# Nanobody substitutions at the surface of a DUF5666 domain

## The starting design

The starting design is a nanobody modelled against a DUF5666 domain-containing protein from Hyalangium minutum.

Target sequence: MGPGSVVRQSAPNTEVFQGTLRALEGDRMRMVDANGYVYEFGVGQQTRIMGPEGESVSPQSLREGMPVRIVTQPGGTENEVVTLQAFNPVSASSQ

Starting nanobody sequence: QVQLVESGGRLVQTGGSLRLSCAASGDVLILKLMGWFRQAPGKEREFVAAIRLRTGLKYYADSVAGRFTISRDNAKNTVALQMNSLKPEDTAIYYCAASRSPDVGGPFDYWGQGTQVTVSS

The two are predicted to dock like this:
Amino acid sequence: MGPGSVVRQSAPNTEVFQGTLRALEGDRMRMVDANGYVYEFGVGQQTRIMGPEGESVSPQSLREGMPVRIVTQPGGTENEVVTLQAFNPVSASSQ
Amino acid sequence: QVQLVESGGRLVQTGGSLRLSCAASGDVLILKLMGWFRQAPGKEREFVAAIRLRTGLKYYADSVAGRFTISRDNAKNTVALQMNSLKPEDTAIYYCAASRSPDVGGPFDYWGQGTQVTVSS
Repeated sequence: MGPGSVVRQSAPNTEVFQGTLRALEGDRMRMVDANGYVYEFGVGQQTRIMGPEGESVSPQSLREGMPVRIVTQPGGTENEVVTLQAFNPVSASSQ
Repeated sequence: QVQLVESGGRLVQTGGSLRLSCAASGDVLILKLMGWFRQAPGKEREFVAAIRLRTGLKYYADSVAGRFTISRDNAKNTVALQMNSLKPEDTAIYYCAASRSPDVGGPFDYWGQGTQVTVSS
């Protein structure tokens, strides 16, 4: 059972998404989930970007392929990212 | 109770662009998600793109991400699919679809008649 459209509400008007970072460009990001859907979200100055321990990190440190956890809420006409937590990719060959 | 009408399908050359439109009418307030599927001859219908009508969250199949853009016009109850960098493998009947659920992975409840897109070499 894949985590395709898994959405969890952690507070009113918020949603949680998990996937792999595909792109972070200007005011947009894309993420791909385990079922292969590519999501597009709005990002802005209010977006908190975090590393694996919840520490603030630079957007320039993020790379395509990193696992991400995204919290969103509606903002204006777009679905906006409140927090983007990125994790270090782990090779499947590690034992 | 909901009718979906597609338009814009035609013949285009490889590398070309095309914009499809879908207008919804009837009980449109029950719709949460609208999008596009396509079916090539001899193949199963496949997901292309969708947009949540309340929030504007956009979804794409990996095969079209970066080339296709879905958009909505809430005042006209329409969605559009801008298709750029078209390839022969994009040749298909494109169907507009809509759902009462916001979940992209679930079944879609309403379907248009389809519009043919043909991409020549």

Residues are numbered sequentially along each chain, not by an antibody scheme. All structures and binding effects described here are computed predictions, not measurements.

The nanobody lies along the edge of a target strand, with the backbones of its Lys58 and Tyr60 hydrogen-bonded to those of target Glu40 and Val38. In CDR2, Leu57 rests against target Phe17, Tyr39, Phe41 and Asn79, Tyr59 against Tyr39, and Thr55 makes a backbone hydrogen bond with Asn79. Framework Phe47 and CDR3 Val104 meet target Tyr37, while framework Arg72 bonds to the backbone of target Thr77. Binder Arg52, Lys58 and Asp62 form salt bridges with target Glu15, Glu40 and Arg22, respectively.

Each step modifies the template, the best design so far, and is compared with it.

## The target's Tyr37 and Tyr39 surface

In step 1, Lys58Ile + Tyr59Met + Val104Thr makes predicted binding about the same. Ile58 keeps the backbone bond to target Glu40 but trades the salt bridge for packing. Met59 lies against both target Tyr37 and Tyr39, whereas Thr104 leaves Tyr37 and only grazes Pro3 and Tyr39. Gains and losses may cancel, and the template is unchanged.

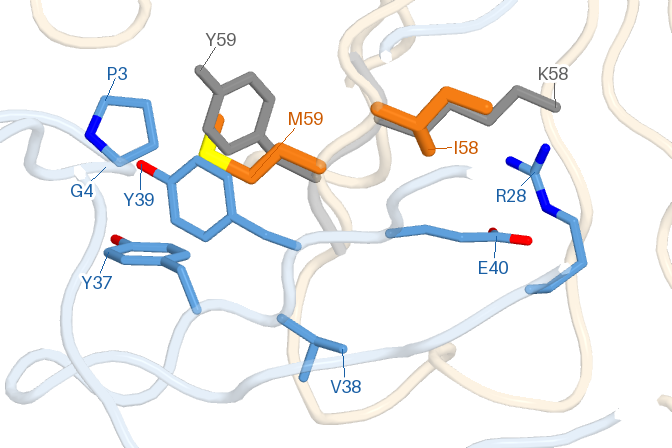
Lys58Ile and Tyr59Met near target Tyr37, Tyr39 and Glu40, with old side chains in gray, new ones in orange and target residues in blue. In every panel, a dashed line is a polar contact in that particular model; the description keeps to bonds found in a majority of the models.

Step 2 examines Val104Arg, and the prediction is enhanced binding. Where valine touched only target Tyr37, arginine lies along Tyr37 and Tyr39, hydrogen-bonds to Tyr39 and forms a salt bridge with Asp33. Binder Tyr59 also gains contact with target Tyr37, and Thr55 with target Pro74. Fuller coverage of the tyrosines may contribute, as may the new polar bonds. This design becomes the template.

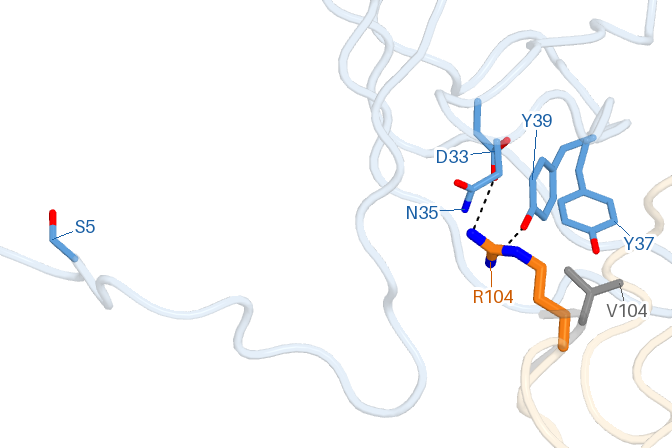
Val104Arg beside target Asp33, Tyr37 and Tyr39.

## The CDR loops in and around the interface

In step 3, Leu29Ala yields a binder expected to grip the target about as firmly as the template does. Neither side chain makes lasting contact from this CDR1 position, so shortening it probably costs the interface nothing. Leu29 stays.

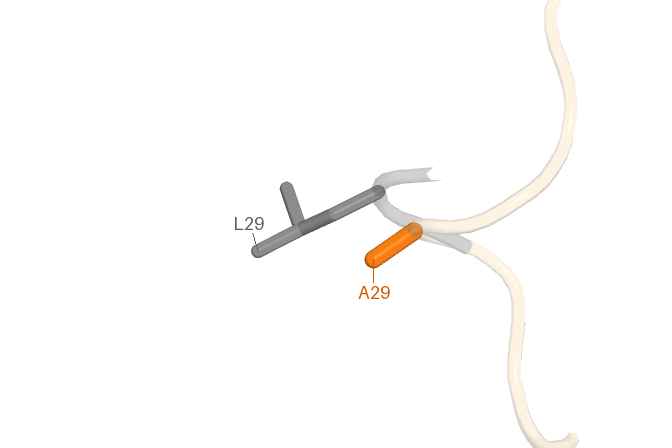
Leu29Ala, with no target residue close enough to be drawn.

In step 4, Asp109Gln leaves modelled binding essentially unchanged. It removes a negative charge from CDR3, but neither residue engages the target steadily. The substitution is not kept.

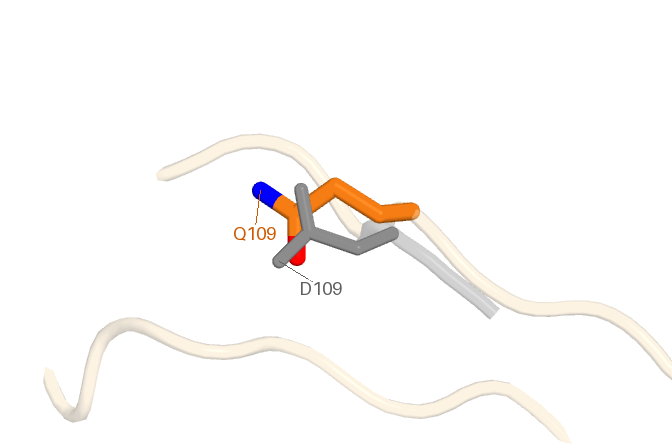
Asp109Gln, with no target residue within drawing range.

For step 5, Gly56Asp + Lys58Arg + Arg104Tyr, the computed result is reduced binding. Asp56 packs against target Thr77, which glycine only brushed. Arg58 keeps the backbone bond and adds a salt bridge to target Glu40, but lies near the like charge of target Arg28. Tyr104 retains contact with target Tyr37 while losing Tyr39 and Asp33. That loss is a plausible cause, although this step cannot separate the substitutions. None is retained.

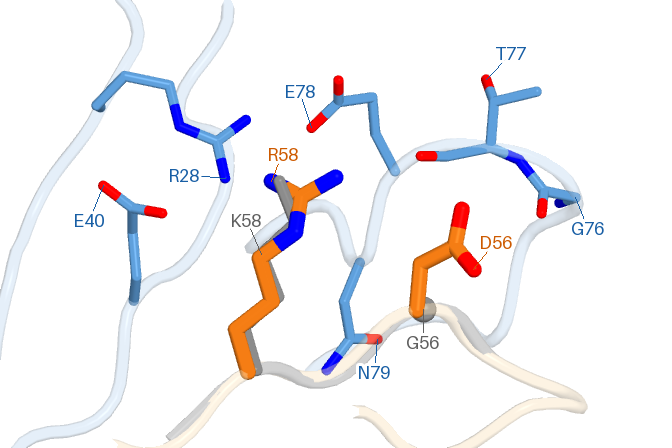
Lys58Arg and Gly56Asp near target Arg28, Glu40 and Thr77.

In step 6, Leu31Ile gives a binder predicted to hold the target about as well as the template. This CDR1 side chain has no persistent target contact in either form, which likely explains why its branching matters little. The template keeps Leu31.

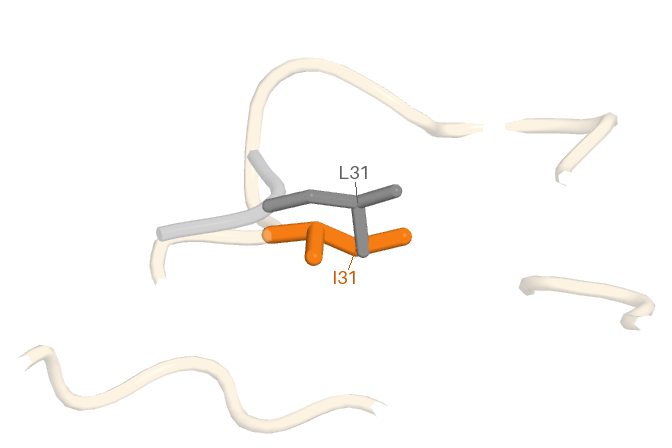
Leu31Ile, with no target residue near enough to appear.

## CDR2 along the target strand

In step 7, Lys58Trp makes predicted binding much weaker. The tryptophan settles against target Glu78, and the backbone bond to Glu40 disappears. Binder Thr55 also leaves target Pro74, although Arg104 gains contact with Phe17. Isoleucine and arginine both preserved the backbone bond, so the bulky ring appears to disturb the pairing between the chains. Lys58 remains.

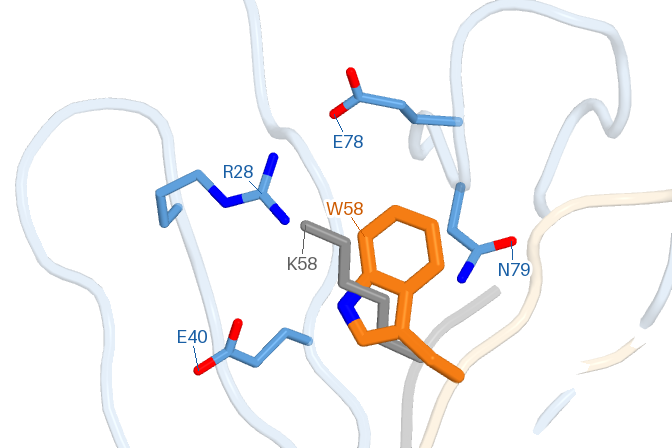
Lys58Trp near target Glu40 and Glu78.

Step 8 tests Tyr59Ser, which is predicted to reduce binding. The template's tyrosine spans target Tyr37 and Tyr39, but serine reaches only Tyr39. A small polar side chain probably leaves too much of this aromatic surface uncovered, and it is not adopted.

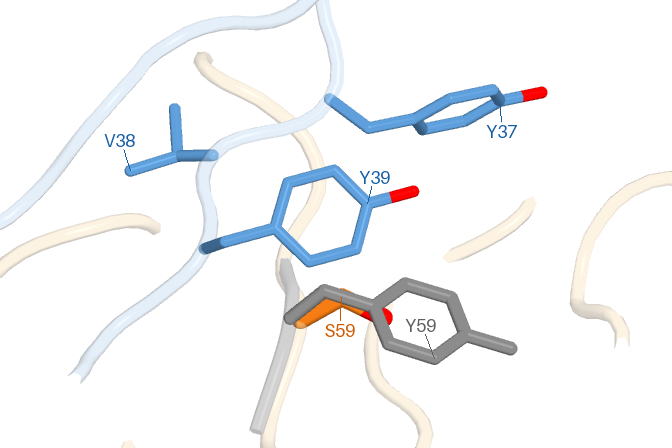
Tyr59Ser beside target Tyr37, Val38 and Tyr39.

In step 9, Tyr59Asn yields a binder modelled to grip far less firmly than the template. Asn59 likewise touches target Tyr39 but not Tyr37. In addition, binder Arg104 loses its packing and hydrogen bond with Tyr39 and bonds to Tyr37 instead, which may explain the larger penalty. Together with the methionine in step 1, these variants suggest that position 59 needs a sizeable, largely nonpolar side chain. Tyr59 stays.

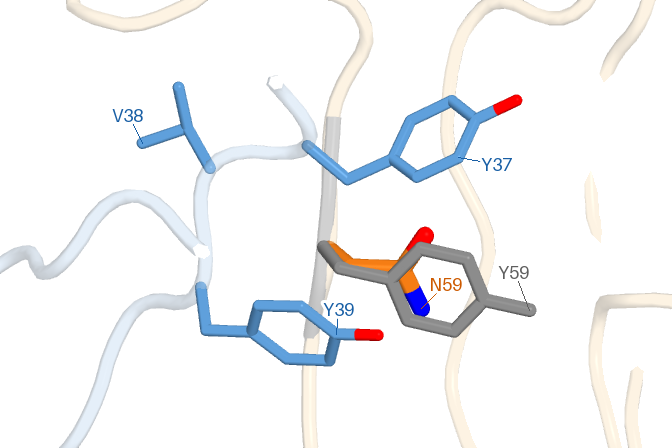
Tyr59Asn beside target Tyr37, Val38 and Tyr39.

## CDR2 and the surrounding loops

In step 10, Leu33Ile + Arg54Lys + Arg104Val makes computed binding stronger. CDR1 position 33 has no steady contact before or after, and CDR2 Lys54 loses the arginine's faint contact with target Asn13. Val104 gives up the salt bridge to target Asp33 and the hydrogen bond to Tyr39, but packs against both Tyr37 and Tyr39, unlike the same valine in the starting design. The contacts do not explain the gain, and no single substitution can be credited, but the Asp33 salt bridge seems dispensable. All three pass into the new template.

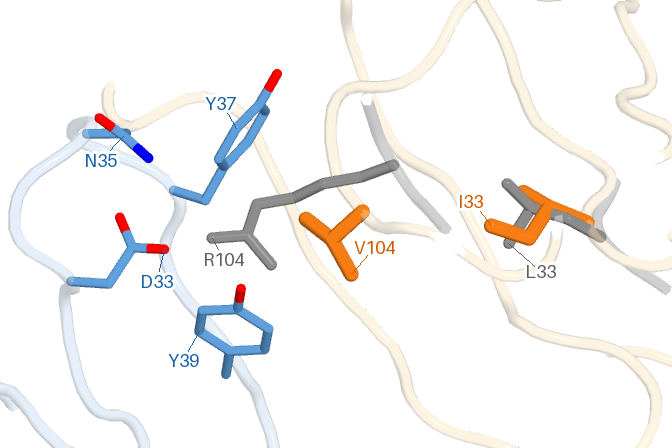
Arg104Val and Leu33Ile, with target Asp33, Tyr37 and Tyr39.

Step 11 introduces Thr55Gly, with little predicted effect on binding. The hydrogen bond to target Asn79 runs between backbones, so glycine can still make it. Binder Arg72 loses its bond to target Thr77 without evident cost. The template retains Thr55.

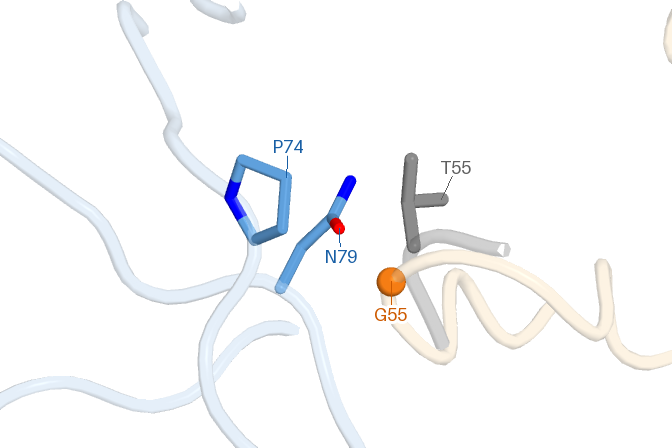
Thr55Gly near target Pro74 and Asn79.

In step 12, Gly56Asp alone gives a binder expected to grip about as firmly as the template. Glycine skims target Thr77 and Asn79, and aspartate skims only Asn79. The backbone bond from binder Thr55 to Asn79 and the bond from Arg72 to Thr77 both lapse, suggesting that neither is essential. Aspartate is not carried forward.

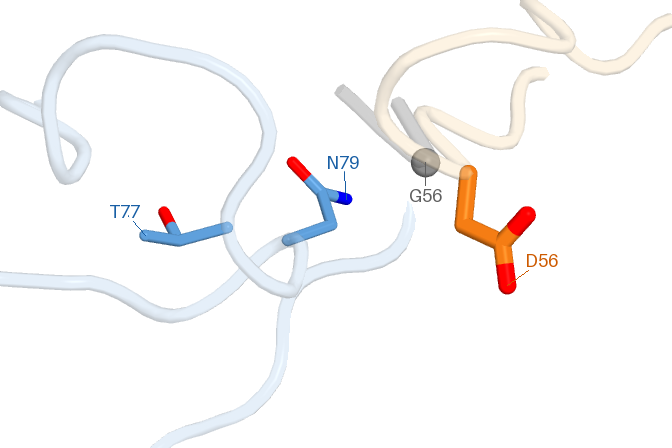
Gly56Asp near target Thr77 and Asn79.

In step 13, Leu57Arg makes modelled binding far weaker. Arginine still lies against target Phe17, Tyr39 and Phe41, and adds a salt bridge to Glu15 and a hydrogen bond to Thr72. However, binder Tyr59 loses target Tyr37, and the bonds from Thr55 to Asn79 and Arg72 to Thr77 break. The likely problem is a long, charged side chain in an aromatic pocket, where the new polar bonds may not repay the cost of shedding water. Leu57 is kept.

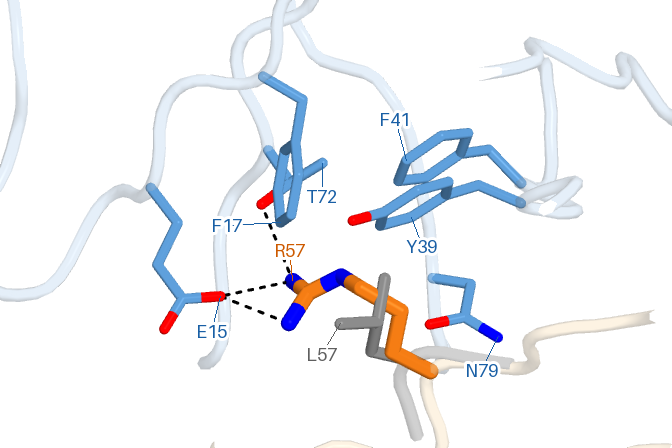
Leu57Arg among target Glu15, Phe17, Tyr39, Phe41 and Thr72.

For step 14, Lys58Arg alone, the prediction is no appreciable change in binding. Arginine preserves the backbone bond to target Glu40 and adds salt bridges to Glu40 and Glu78, while sitting, like lysine, near the positive Arg28. Salt bridges exposed to water often contribute little, which may be the case here. Lys58 stays. Since Gly56Asp is also neutral alone, suspicion for step 5 falls on Arg104Tyr, though the templates differ.

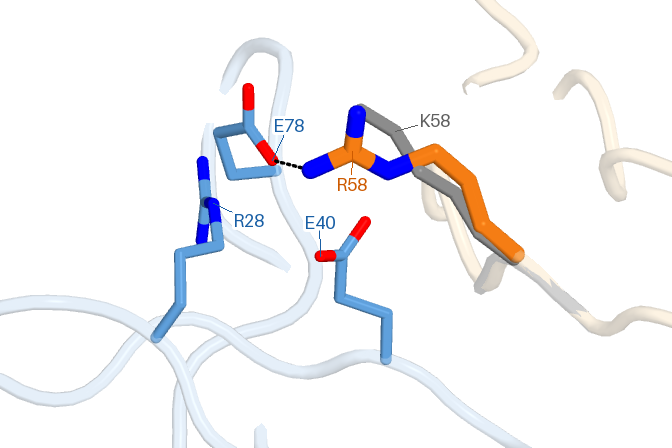
Lys58Arg among target Arg28, Glu40 and Glu78.

In step 15, Arg52Gly + Thr55Arg + Gly105Lys yields a binder predicted to hold less firmly than the template. Gly52 loses the salt bridge to target Glu15. Arg55 takes it over, packs against target Asn13, Glu15 and Pro74 and bonds to the Asn13 backbone, but gives up the backbone bond to Asn79. CDR3 Lys105 only grazes target Asn35 and Tyr37, adding little over glycine. Binder Val104 also loses target Tyr39, and Arg72 loses Thr77. Moving the salt bridge apparently fails to offset these changes, though the individual effects are unresolved. The template stands.

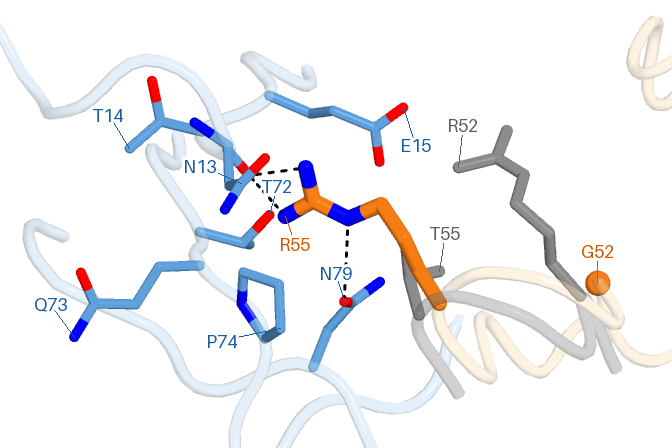
Thr55Arg and Arg52Gly near target Asn13, Glu15, Pro74 and Asn79.

In step 16, Gly56Tyr makes predicted binding stronger. Where glycine hardly met target Thr77 and Asn79, tyrosine packs against Thr77 and Glu78. Binder Thr55 swaps its backbone-to-backbone bond with Asn79 for another hydrogen bond to that residue, and Arg72 releases Thr77. The broad ring probably supplies a packing surface that glycine and aspartate lack. This design becomes the template.

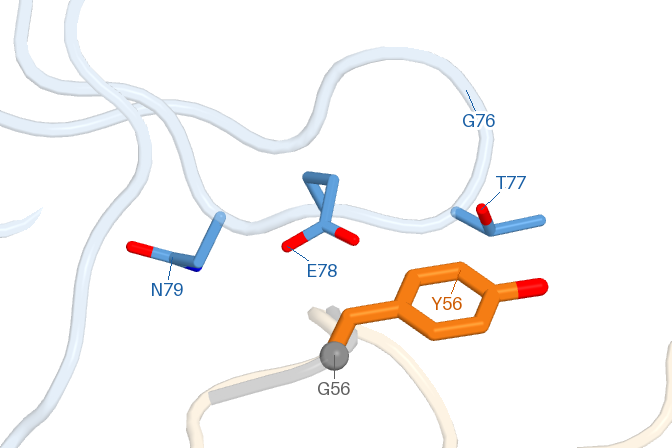
Gly56Tyr beside target Thr77, Glu78 and Asn79.

## The final design and the target's preferences

The best design overall is that of step 16. It differs from the start by Leu33Ile + Arg54Lys + Gly56Tyr, with position 104 back at valine. It is predicted to bind far better than the starting design, and its interface is modelled with confidence.

Final nanobody sequence: QVQLVESGGRLVQTGGSLRLSCAASGDVLILKIMGWFRQAPGKEREFVAAIRLKTYLKYYADSVAGRFTISRDNAKNTVALQMNSLKPEDTAIYYCAASRSPDVGGPFDYWGQGTQVTVSS

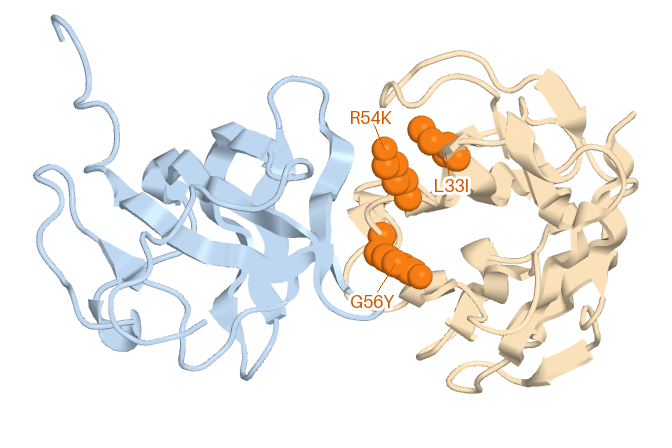
The final complex, with the target in pale blue, the binder in pale orange and side chains that differ from the start as orange spheres.

The predictions favor a binder that pairs its backbone with target Val38 and Glu40 and covers the neighboring aromatic surface. They favor nonpolar leucine at position 57, against target Phe17, Tyr39 and Phe41, and a large side chain such as tyrosine at 59, spanning target Tyr37 and Tyr39. Position 104 fares best when it also reaches both tyrosines, as valine or arginine can. Tyrosine at 56 extends the interface onto target Thr77 and Glu78.

Position 58 accepts lysine or arginine, and possibly isoleucine, all of which preserve the backbone pairing. The salt bridges from binder Arg52 and Asp62 to target Glu15 and Arg22 persist in the final design, though neither is tested alone. Binder positions 29, 31 and 109 seem to matter little. The predictions disfavor arginine at 57, tryptophan at 58 and small polar residues at 59, and they give little reason to add salt bridges at the expense of nonpolar packing.